Antibody mutations against a Streptomyces anti-sigma factor antagonist

The target, an anti-sigma factor antagonist from Streptomyces: MSGALRVHIVEERGRLAVVAAAGDLDMSTAGDFHNAATGLIAEHPDLVVDLAGVEFCDSSGFNALLRVQRRVHEAGGRFALAAAPEPVARLLTLAGGGDDLFALYRGWEQGAEALSR

The starting antibody Fv, with each chain numbered sequentially: VH: EVQLLESGPGLVKPSQTLSLTCTVSGGSISSSGAVWSWIRQHPGKGLEWIGYIIYKGSTYYNPSLKSRVAMSVDTSKNQFSLTLSSVTAADTAVYYCARNGHGPLLLTIWGQGTLVTVSS VL: DIQMTQSPSSLSASVGDRVTIACRASQSESSILNWYQQKPGKAPKLLIYAADFLQSGVPSRFSGSGSGTDFTLTISSVRPEDFATYFCQQISGDGLTFGQGTKVDIK

The two are predicted to dock like this:
């Protein structure tokens, strides 16, 4: 099943879920990504999004990440992004890095460790 | 509340170096996550981002200006600075300093701007 | 380099009019599109980030839309304080690029 974006669960334990995305995060895929990620929050309010397979992200994709973060925070959870490849990683750093928008980690394991403390 | 104020000479001769300083008040230049930018606006035209610096000295410059731009931070004075070498009339602009809000290039805090004219 | 072209360069509007400003990127790439407002003698003010996300404190009459290379800023009912110049701004891996601006004047 190919689509513009694939989303799957990498890890679930206690409060934590790790979801991986692969493909383009844009207007055509942002809704599906948002629904998949927020569907986990009731059982797993702490969420890591592994972006290792995301080689393209535009304003719609960035907005989806922000809206998922808002939903996680509203549920009392913590939110982190991980492993974005360089074109996207640089964009996220320039537009959304730092403690105010996104916690960014080199790998989903580091993000999961940070959120488990 | 963080406030920014640009200072420096308003008139610079061609081929000289333009030097500007931004004074930060109501907050610290070493604040975590803070990114300090310079932007300029040419007369009757749009805005051009020059680059940014963080307090430990890491910089990122607009590639079109990189060969002529340098930035520095003086934490003891709570200031950051811009130099632009080998200026011409094309460098005449209002120069702004700015600080990020959320991400490094989401610029929500701006100085009032200072006009620099490059003329003989 | 990606260039951001706004249209129109200027427009005149009456209070209460719907105003629409377009911004076009010369090519598609991984990027974030923002909108700024600048009043005469003042620094620019961020209005919208990531195409359609309103900055805190910005009135709901402002909205943004678009994706890919084509983006729009809309003021649903212009008020006197909205007469200003509007800039789109793109963040990409190379830093940021501003459009040339659209001046909105009172008719």
């Amino acid at each position: 099943m190919s689509g513009a974006l694939r989303v799957h669960i990498v890890e679930e334990r206690g409060r934590l879920a790790v979801v991986a995305a692969a493909g383009d995060l844009d207007m055509s895929t942002a809704g599906d990504f948002h629904n998949a990620a927020t569907g986990l929050i009731a059982e797993h309010p702490d969420l890591v999004v592994d972006l290792a397979g995301v080689e393209f992200c535009d304003s719609s994709g960035f907005n989806a990440l922000l809206r998922v973060q808002r939903r996680v925070h509203e549920a009392g959870g913590r939110f982190a992004l991980a492993a974005a490849p360089e074109p996207v990683a640089r964009l996220l750093t320039l537009a959304g890095g730092g403690d105010d928008l996104f916690a960014l980690y080199r790998g989903w394991e580091q993000g999961a460790e940070a959120l488990s403390r | 509340e963080v406030q920014l104020l640009e200072s420096g000479p308003g008139l610079v001769k061609p081929s000289q170096t333009l030097s500007l300083t931004c004074t930060v008040s109501g907050g610290s230049i070493s604040s975590s996550g803070a990114v300090w930018s310079w932007i300029r606006q040419h007369p009757g035209k749009g805005l051009e981002w020059i680059g940014y610096i963080i307090y430990k000295g890491s910089t990122y410059y607009n590639p079109s200006l990189k060969s002529r731009v340098a930035m520095s931070v003086d934490t003891s004075k709570n200031q950051f600075s811009l130099t632009l070498s080998s200026v011409t009339a094309a460098d005449t602009a209002v120069y702004y300093c700015a600080r990020n809000g959320h991400g490094p290039l989401l610029l929500t805090i701006w100085g009032q701007g200072t006009l620099v004219t490059v003329s003989s | 380099d990606i260039q951001m072209t706004q249209s129109p360069s200027s427009l005149s509007a009456s209070v209460g009019d719907r105003v629409t400003i377009a911004c076009r990127a010369s090519q598609s790439e991984s990027s974030i599109l923002n909108w700024y407002q600048q009043k005469p003698g003042k620094a620019p003010k961020l209005l919208i980030y990531a195409a359609d996300f309103l900055q805190s404190g910005v009135p709901s009459r402002f909205s943004g839309s678009g994706s890919g290379t084509d983006f729009t800023l809309t003021i649903s009912s212009v008020r006197p304080e909205d007469f200003a110049t509007y800039f789109c701004q793109q963040i990409s891996g190379d830093g940021l690029t501003f459009g040339q601006g659209t001046k909105v004047d009172i008719k």

All structures and binding effects here are model predictions, not experimental findings.

Problem: What does light-chain E29D + S30A + F53V do to the starting design?

Solution: Predicted affinity decreases sharply, and no reliable pose emerges. In the starting design, light-chain Ser30 hydrogen-bonds to the backbone of target Cys57, Phe53 rests against target Asn63 and Leu66, and Glu29 only grazes target Phe56. Alanine lacks serine's hydroxyl and valine is much smaller than phenylalanine, so either loss could matter.

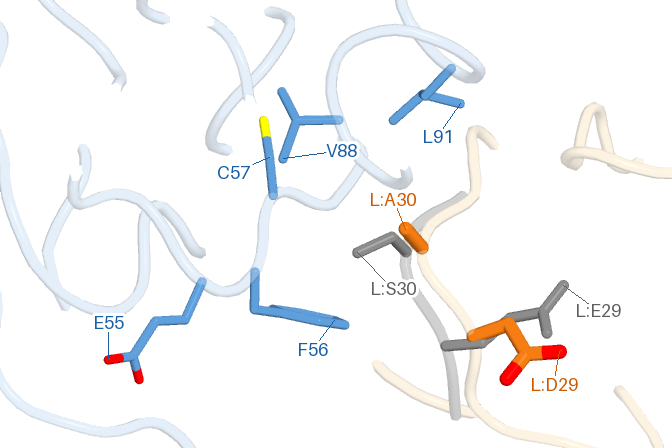
Light-chain S30A and E29D near target Phe56 and Cys57, with old side chains gray, new ones orange and target residues blue. These views use one predicted model apiece and draw its polar contacts as dashes; some don't hold up in repeat predictions, and the text doesn't count them.

Problem: How does heavy-chain G101H + light-chain F53I fare?

Solution: It is predicted to bind far worse and cannot be placed confidently. Heavy-chain Gly101 has no steady target contact, but histidine might distort its loop, CDR-H3, while isoleucine removes the ring beside target Asn63 and Leu66.

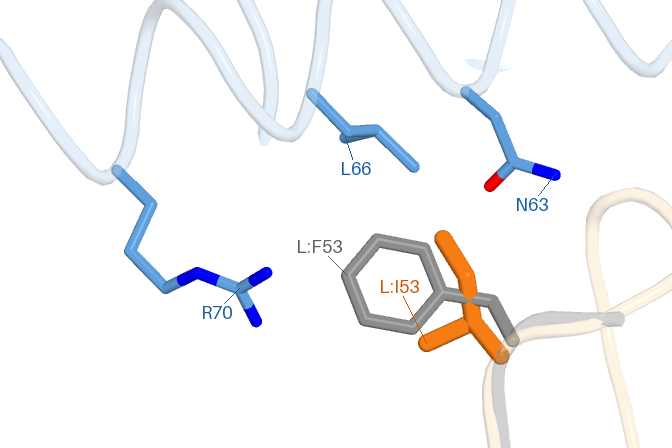
Light-chain F53I, overlaid on the earlier pose, near target Asn63, Leu66 and Arg70.

Problem: What about heavy-chain Y60F + light-chain E29F + G93P?

Solution: Predicted affinity increases, making this variant the current lead. In CDR-L3, Gly93 only brushes the target, whereas Pro93 packs against target Pro87 and Arg90, and its backbone hydrogen-bonds to that arginine. Heavy-chain Phe60 keeps the Arg90 contact and adds target Leu94, while light-chain Phe29 remains peripheral. Better nonpolar packing on this helix is a plausible cause, though no mutation is isolated.

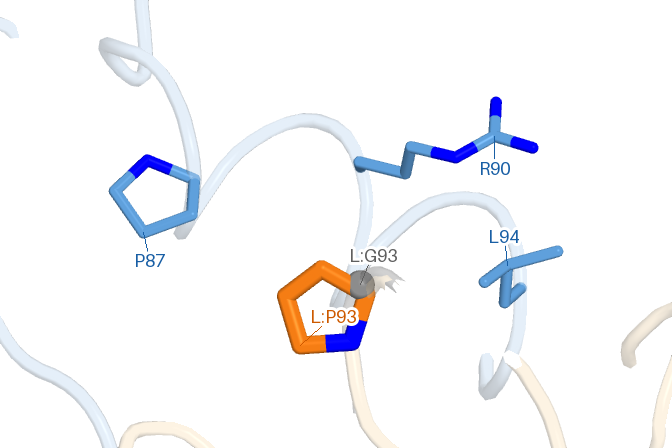
Light-chain G93P with target Pro87, Arg90 and Leu94.

Problem: Does heavy-chain P104Y + light-chain F53Q + I91R improve on that?

Solution: It is expected to hurt badly, and the pose becomes uncertain. In the current lead, heavy-chain Pro104 sits against target Thr93 and Leu94, and light-chain Ile91 against target Ala95. Bulky tyrosine and charged arginine may fit this largely nonpolar patch poorly, but the Phe53 ring is also gone.

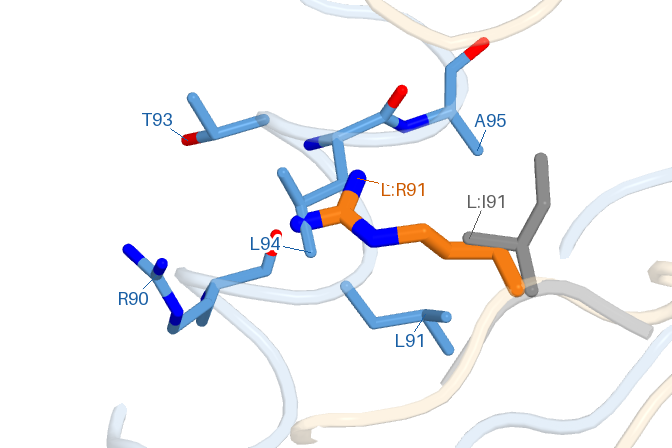
Light-chain I91R, overlaid on the earlier pose, near target Leu94 and Ala95.

Problem: What follows from light-chain A51L alone, in CDR-L2?

Solution: This variant is predicted to bind better and becomes the current lead. Alanine just reaches target Ser59, while the longer leucine also skims Ser60 and Asn63. It may cover this helix more fully, although such faint contacts explain little.

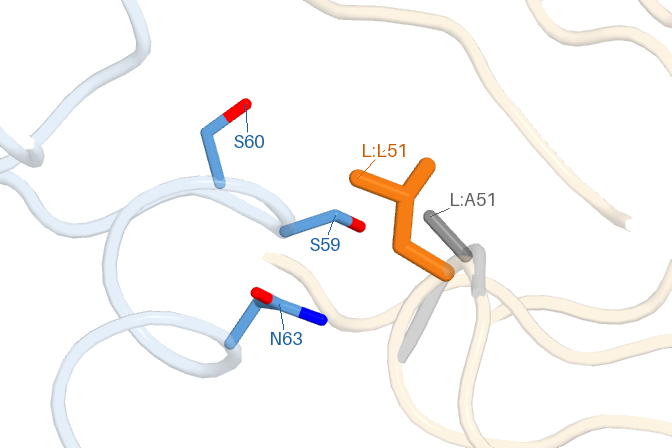
Light-chain A51L with target Ser59, Ser60 and Asn63.

Problem: How does heavy-chain G103N + light-chain F53M compare?

Solution: Predicted affinity decreases steeply, with no dependable pose. Heavy-chain Gly103 lies near target Leu94, Ala95, Gly96 and Leu101, where a side chain may not fit. Flexible methionine may also substitute poorly for the ring against target Asn63, Leu66 and Arg67.

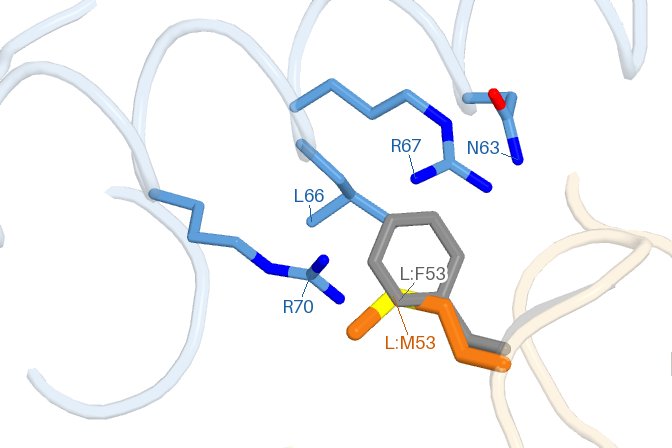
Light-chain F53M, overlaid on the earlier pose, near target Asn63, Leu66 and Arg67.

Problem: What happens with heavy-chain Y52F + F60D + P104A?

Solution: Predicted affinity is about the same, so the current lead stays. Phe52 packs more closely on target Leu94, Asp60 trades its packing for a salt bridge with target Arg90, and Ala104 gives up target Thr93 but gains a backbone hydrogen bond to Leu94. Heavy-chain His102 also loses target Asp100. Gains and losses may cancel.

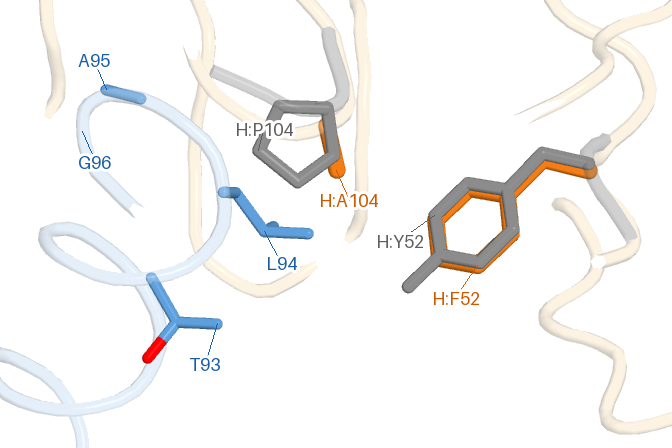
Heavy-chain P104A and Y52F with target Thr93, Leu94 and Ala95.

Problem: What does light-chain F53I do by itself?

Solution: It is expected to hurt. Phenylalanine packs against target Asn63, Leu66 and Arg67, whereas isoleucine only brushes the first two, and heavy-chain His102 loses target Asp100. A branched, greasy side chain apparently cannot reproduce the ring's broad contact.

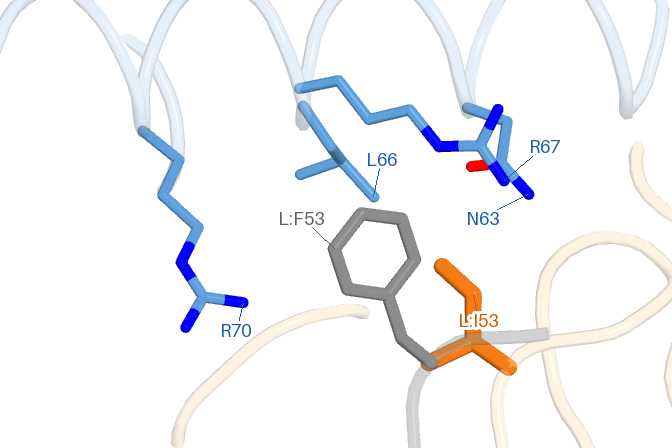
Light-chain F53I with target Asn63, Leu66 and Arg67.

Problem: How does light-chain S30G + L51A perform?

Solution: The variant is predicted to bind much worse. Gly30 loses the hydrogen bond to the backbone of target Cys57, Ala51 retreats to grazing target Ser59, and heavy-chain His102 again loses target Asp100. Undoing A51L probably accounts for some of the drop, and the missing hydroxyl may explain the rest.

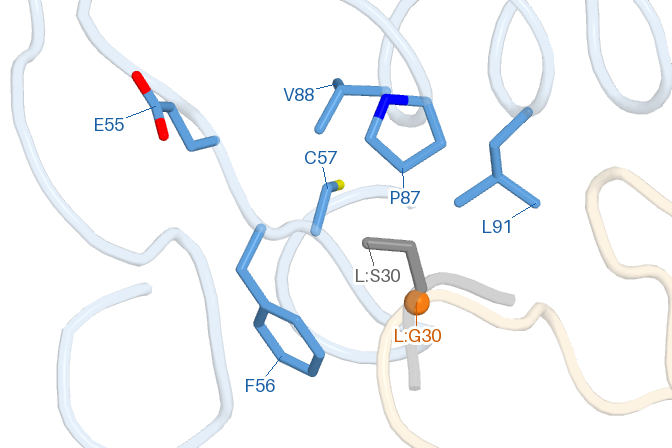
Light-chain S30G with target Phe56, Cys57 and Leu91.

Problem: What is the effect of heavy-chain P104K, in CDR-H3?

Solution: Predicted affinity is essentially unchanged, and the mutation is not kept. Like proline, lysine packs on target Thr93 and Leu94, presumably through its hydrocarbon stem. It also gains a backbone hydrogen bond to Leu94, yet an extra bond need not bring a net benefit.

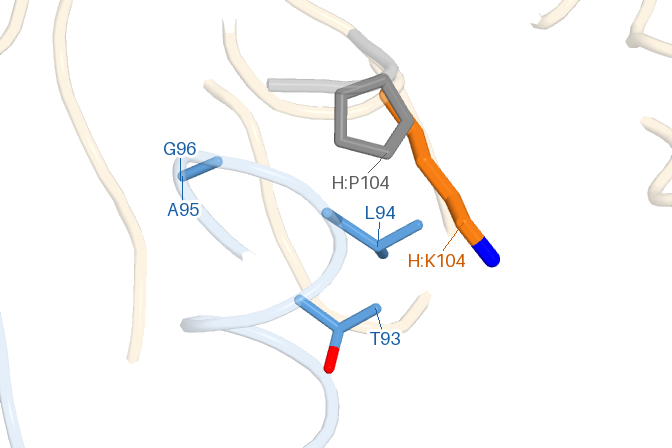
Heavy-chain P104K with target Thr93, Leu94 and Ala95.

Problem: What about heavy-chain F60D + light-chain Y49G?

Solution: Predicted affinity decreases greatly, and no trustworthy pose remains. Heavy-chain Phe60 normally covers target Arg90 and Leu94, but Asp60 is tolerated in an earlier combination, so suspicion falls on Y49G. Although this framework tyrosine hardly touches target Leu66, it may support the neighboring antibody loops.

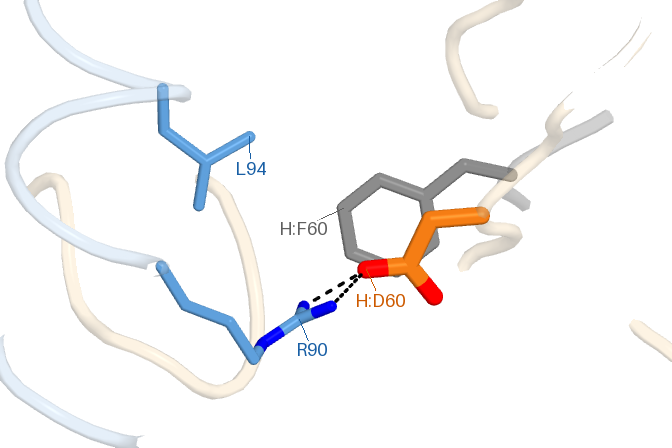
Heavy-chain F60D with target Arg90 and Leu94.

Problem: How does heavy-chain H102F affect the design?

Solution: It is predicted to bind worse. Histidine contacts target Asp100 and Leu101, while phenylalanine keeps only Leu101. A wholly nonpolar ring may be a poor neighbor for this acidic loop.

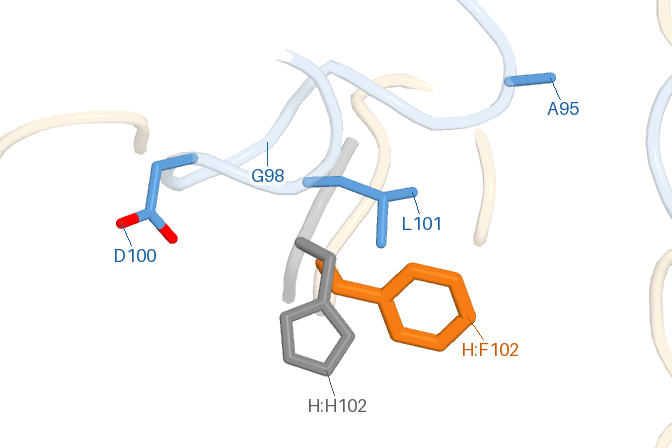
Heavy-chain H102F with target Asp100 and Leu101.

Problem: What comes of light-chain F29Y + F53L + I91V?

Solution: Predicted affinity decreases. Leu53 keeps only target Asn63, the shorter Val91 holds target Leu94 but loses Ala95, and Tyr29 stays marginal. Heavy-chain His102 also loses target Asp100 and Leu101, and Pro104 loses target Thr93, suggesting that the interface loosens beyond the mutated sites.

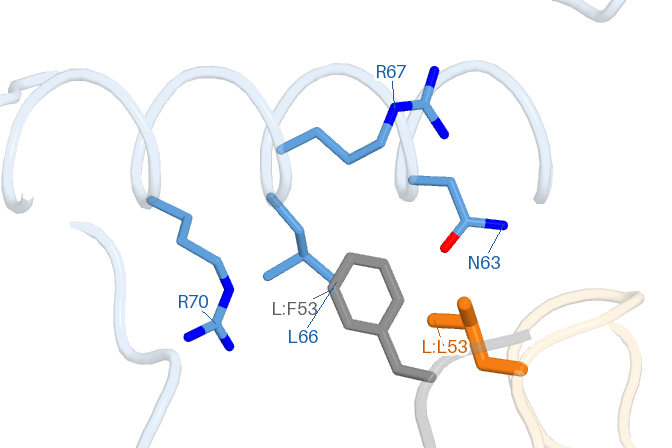
Light-chain F53L with target Asn63, Leu66 and Arg67.

Problem: Where does light-chain Y49F + F53V leave the design?

Solution: Predicted affinity holds about level, and the current lead is retained. Val53 only grazes target Asn63, and light-chain Asp52 loses a salt bridge with target Arg67. Phe49, however, now packs against target Phe62 and Leu66, which may compensate.

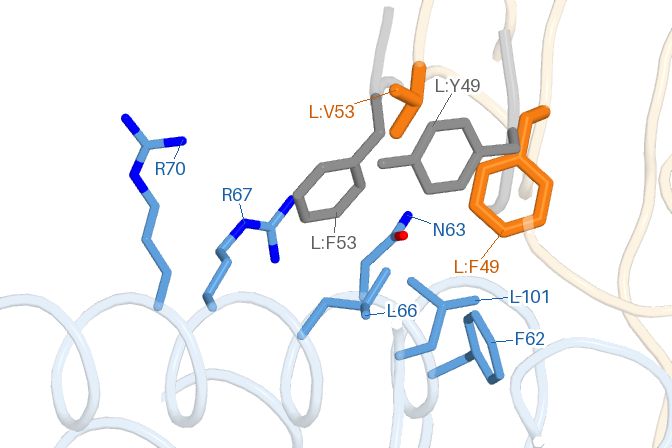
Light-chain F53V and Y49F with target Phe62, Asn63 and Leu66.

Problem: What does heavy-chain H102K + light-chain F53N do?

Solution: The pair is expected to help and becomes the current lead. Light-chain Asn53 replaces the ring's packing with a hydrogen bond to target Asn63, a natural pairing of amides. Heavy-chain Lys102 keeps target Leu101 but loses Asp100. Its charge may suit that acidic loop, though no salt bridge appears, and neither mutation can be credited alone.

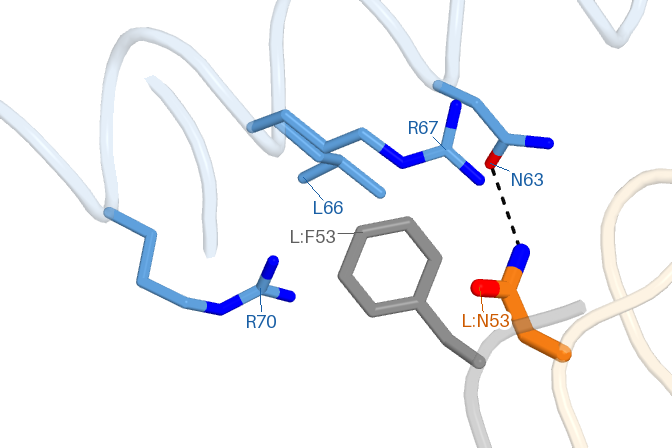
Light-chain F53N with target Asn63, Leu66 and Arg67.

That variant is the best overall, with a confidently modelled interface and far better predicted binding than the start. It carries heavy-chain Y60F + H102K and light-chain E29F + A51L + F53N + G93P.

Its sequence: VH: EVQLLESGPGLVKPSQTLSLTCTVSGGSISSSGAVWSWIRQHPGKGLEWIGYIIYKGSTFYNPSLKSRVAMSVDTSKNQFSLTLSSVTAADTAVYYCARNGKGPLLLTIWGQGTLVTVSS VL: DIQMTQSPSSLSASVGDRVTIACRASQSFSSILNWYQQKPGKAPKLLIYALDNLQSGVPSRFSGSGSGTDFTLTISSVRPEDFATYFCQQISPDGLTFGQGTKVDIK

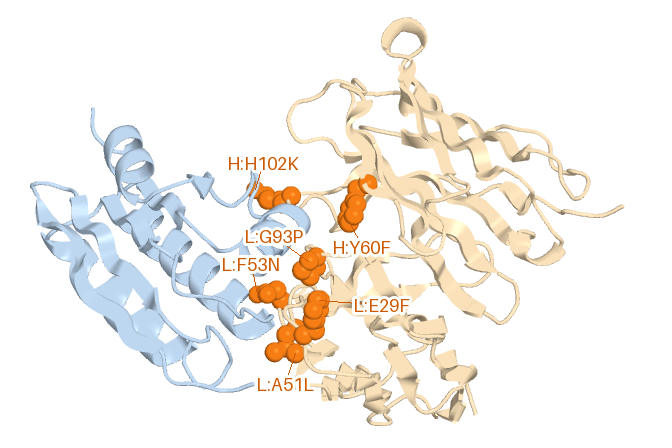
The final complex, with the target pale blue, the antibody pale orange and side chains that differ from the start as orange spheres.

What does this target want? On its helix from Pro87 to Ala95, and especially at Leu94, the predictions favor nonpolar packing, supplied by heavy-chain Tyr52, Phe60, Pro104 and Leu105 and light-chain Ile32, Ile91 and Pro93. Heavy-chain position 104 also accepts lysine.

Around target Cys57 and Ser59, they favor hydrogen bonds from the light-chain Ser30 hydroxyl and the backbone of Ser31 and Leu33, with leucine rather than alanine nearby at position 51. Target Asn63 takes polar partners, light-chain Asp52 and Asn53. Beside target Leu101, heavy-chain position 102 appears to prefer histidine or lysine to phenylalanine.

The predictions argue against isoleucine at light-chain 53 and phenylalanine at heavy-chain 102, each tested alone. With less certainty, since the evidence comes from combinations, they also discourage removing the light-chain Ser30 hydroxyl or the ring at 49, shortening or charging light-chain Ile91, and enlarging heavy-chain Gly101 or Gly103.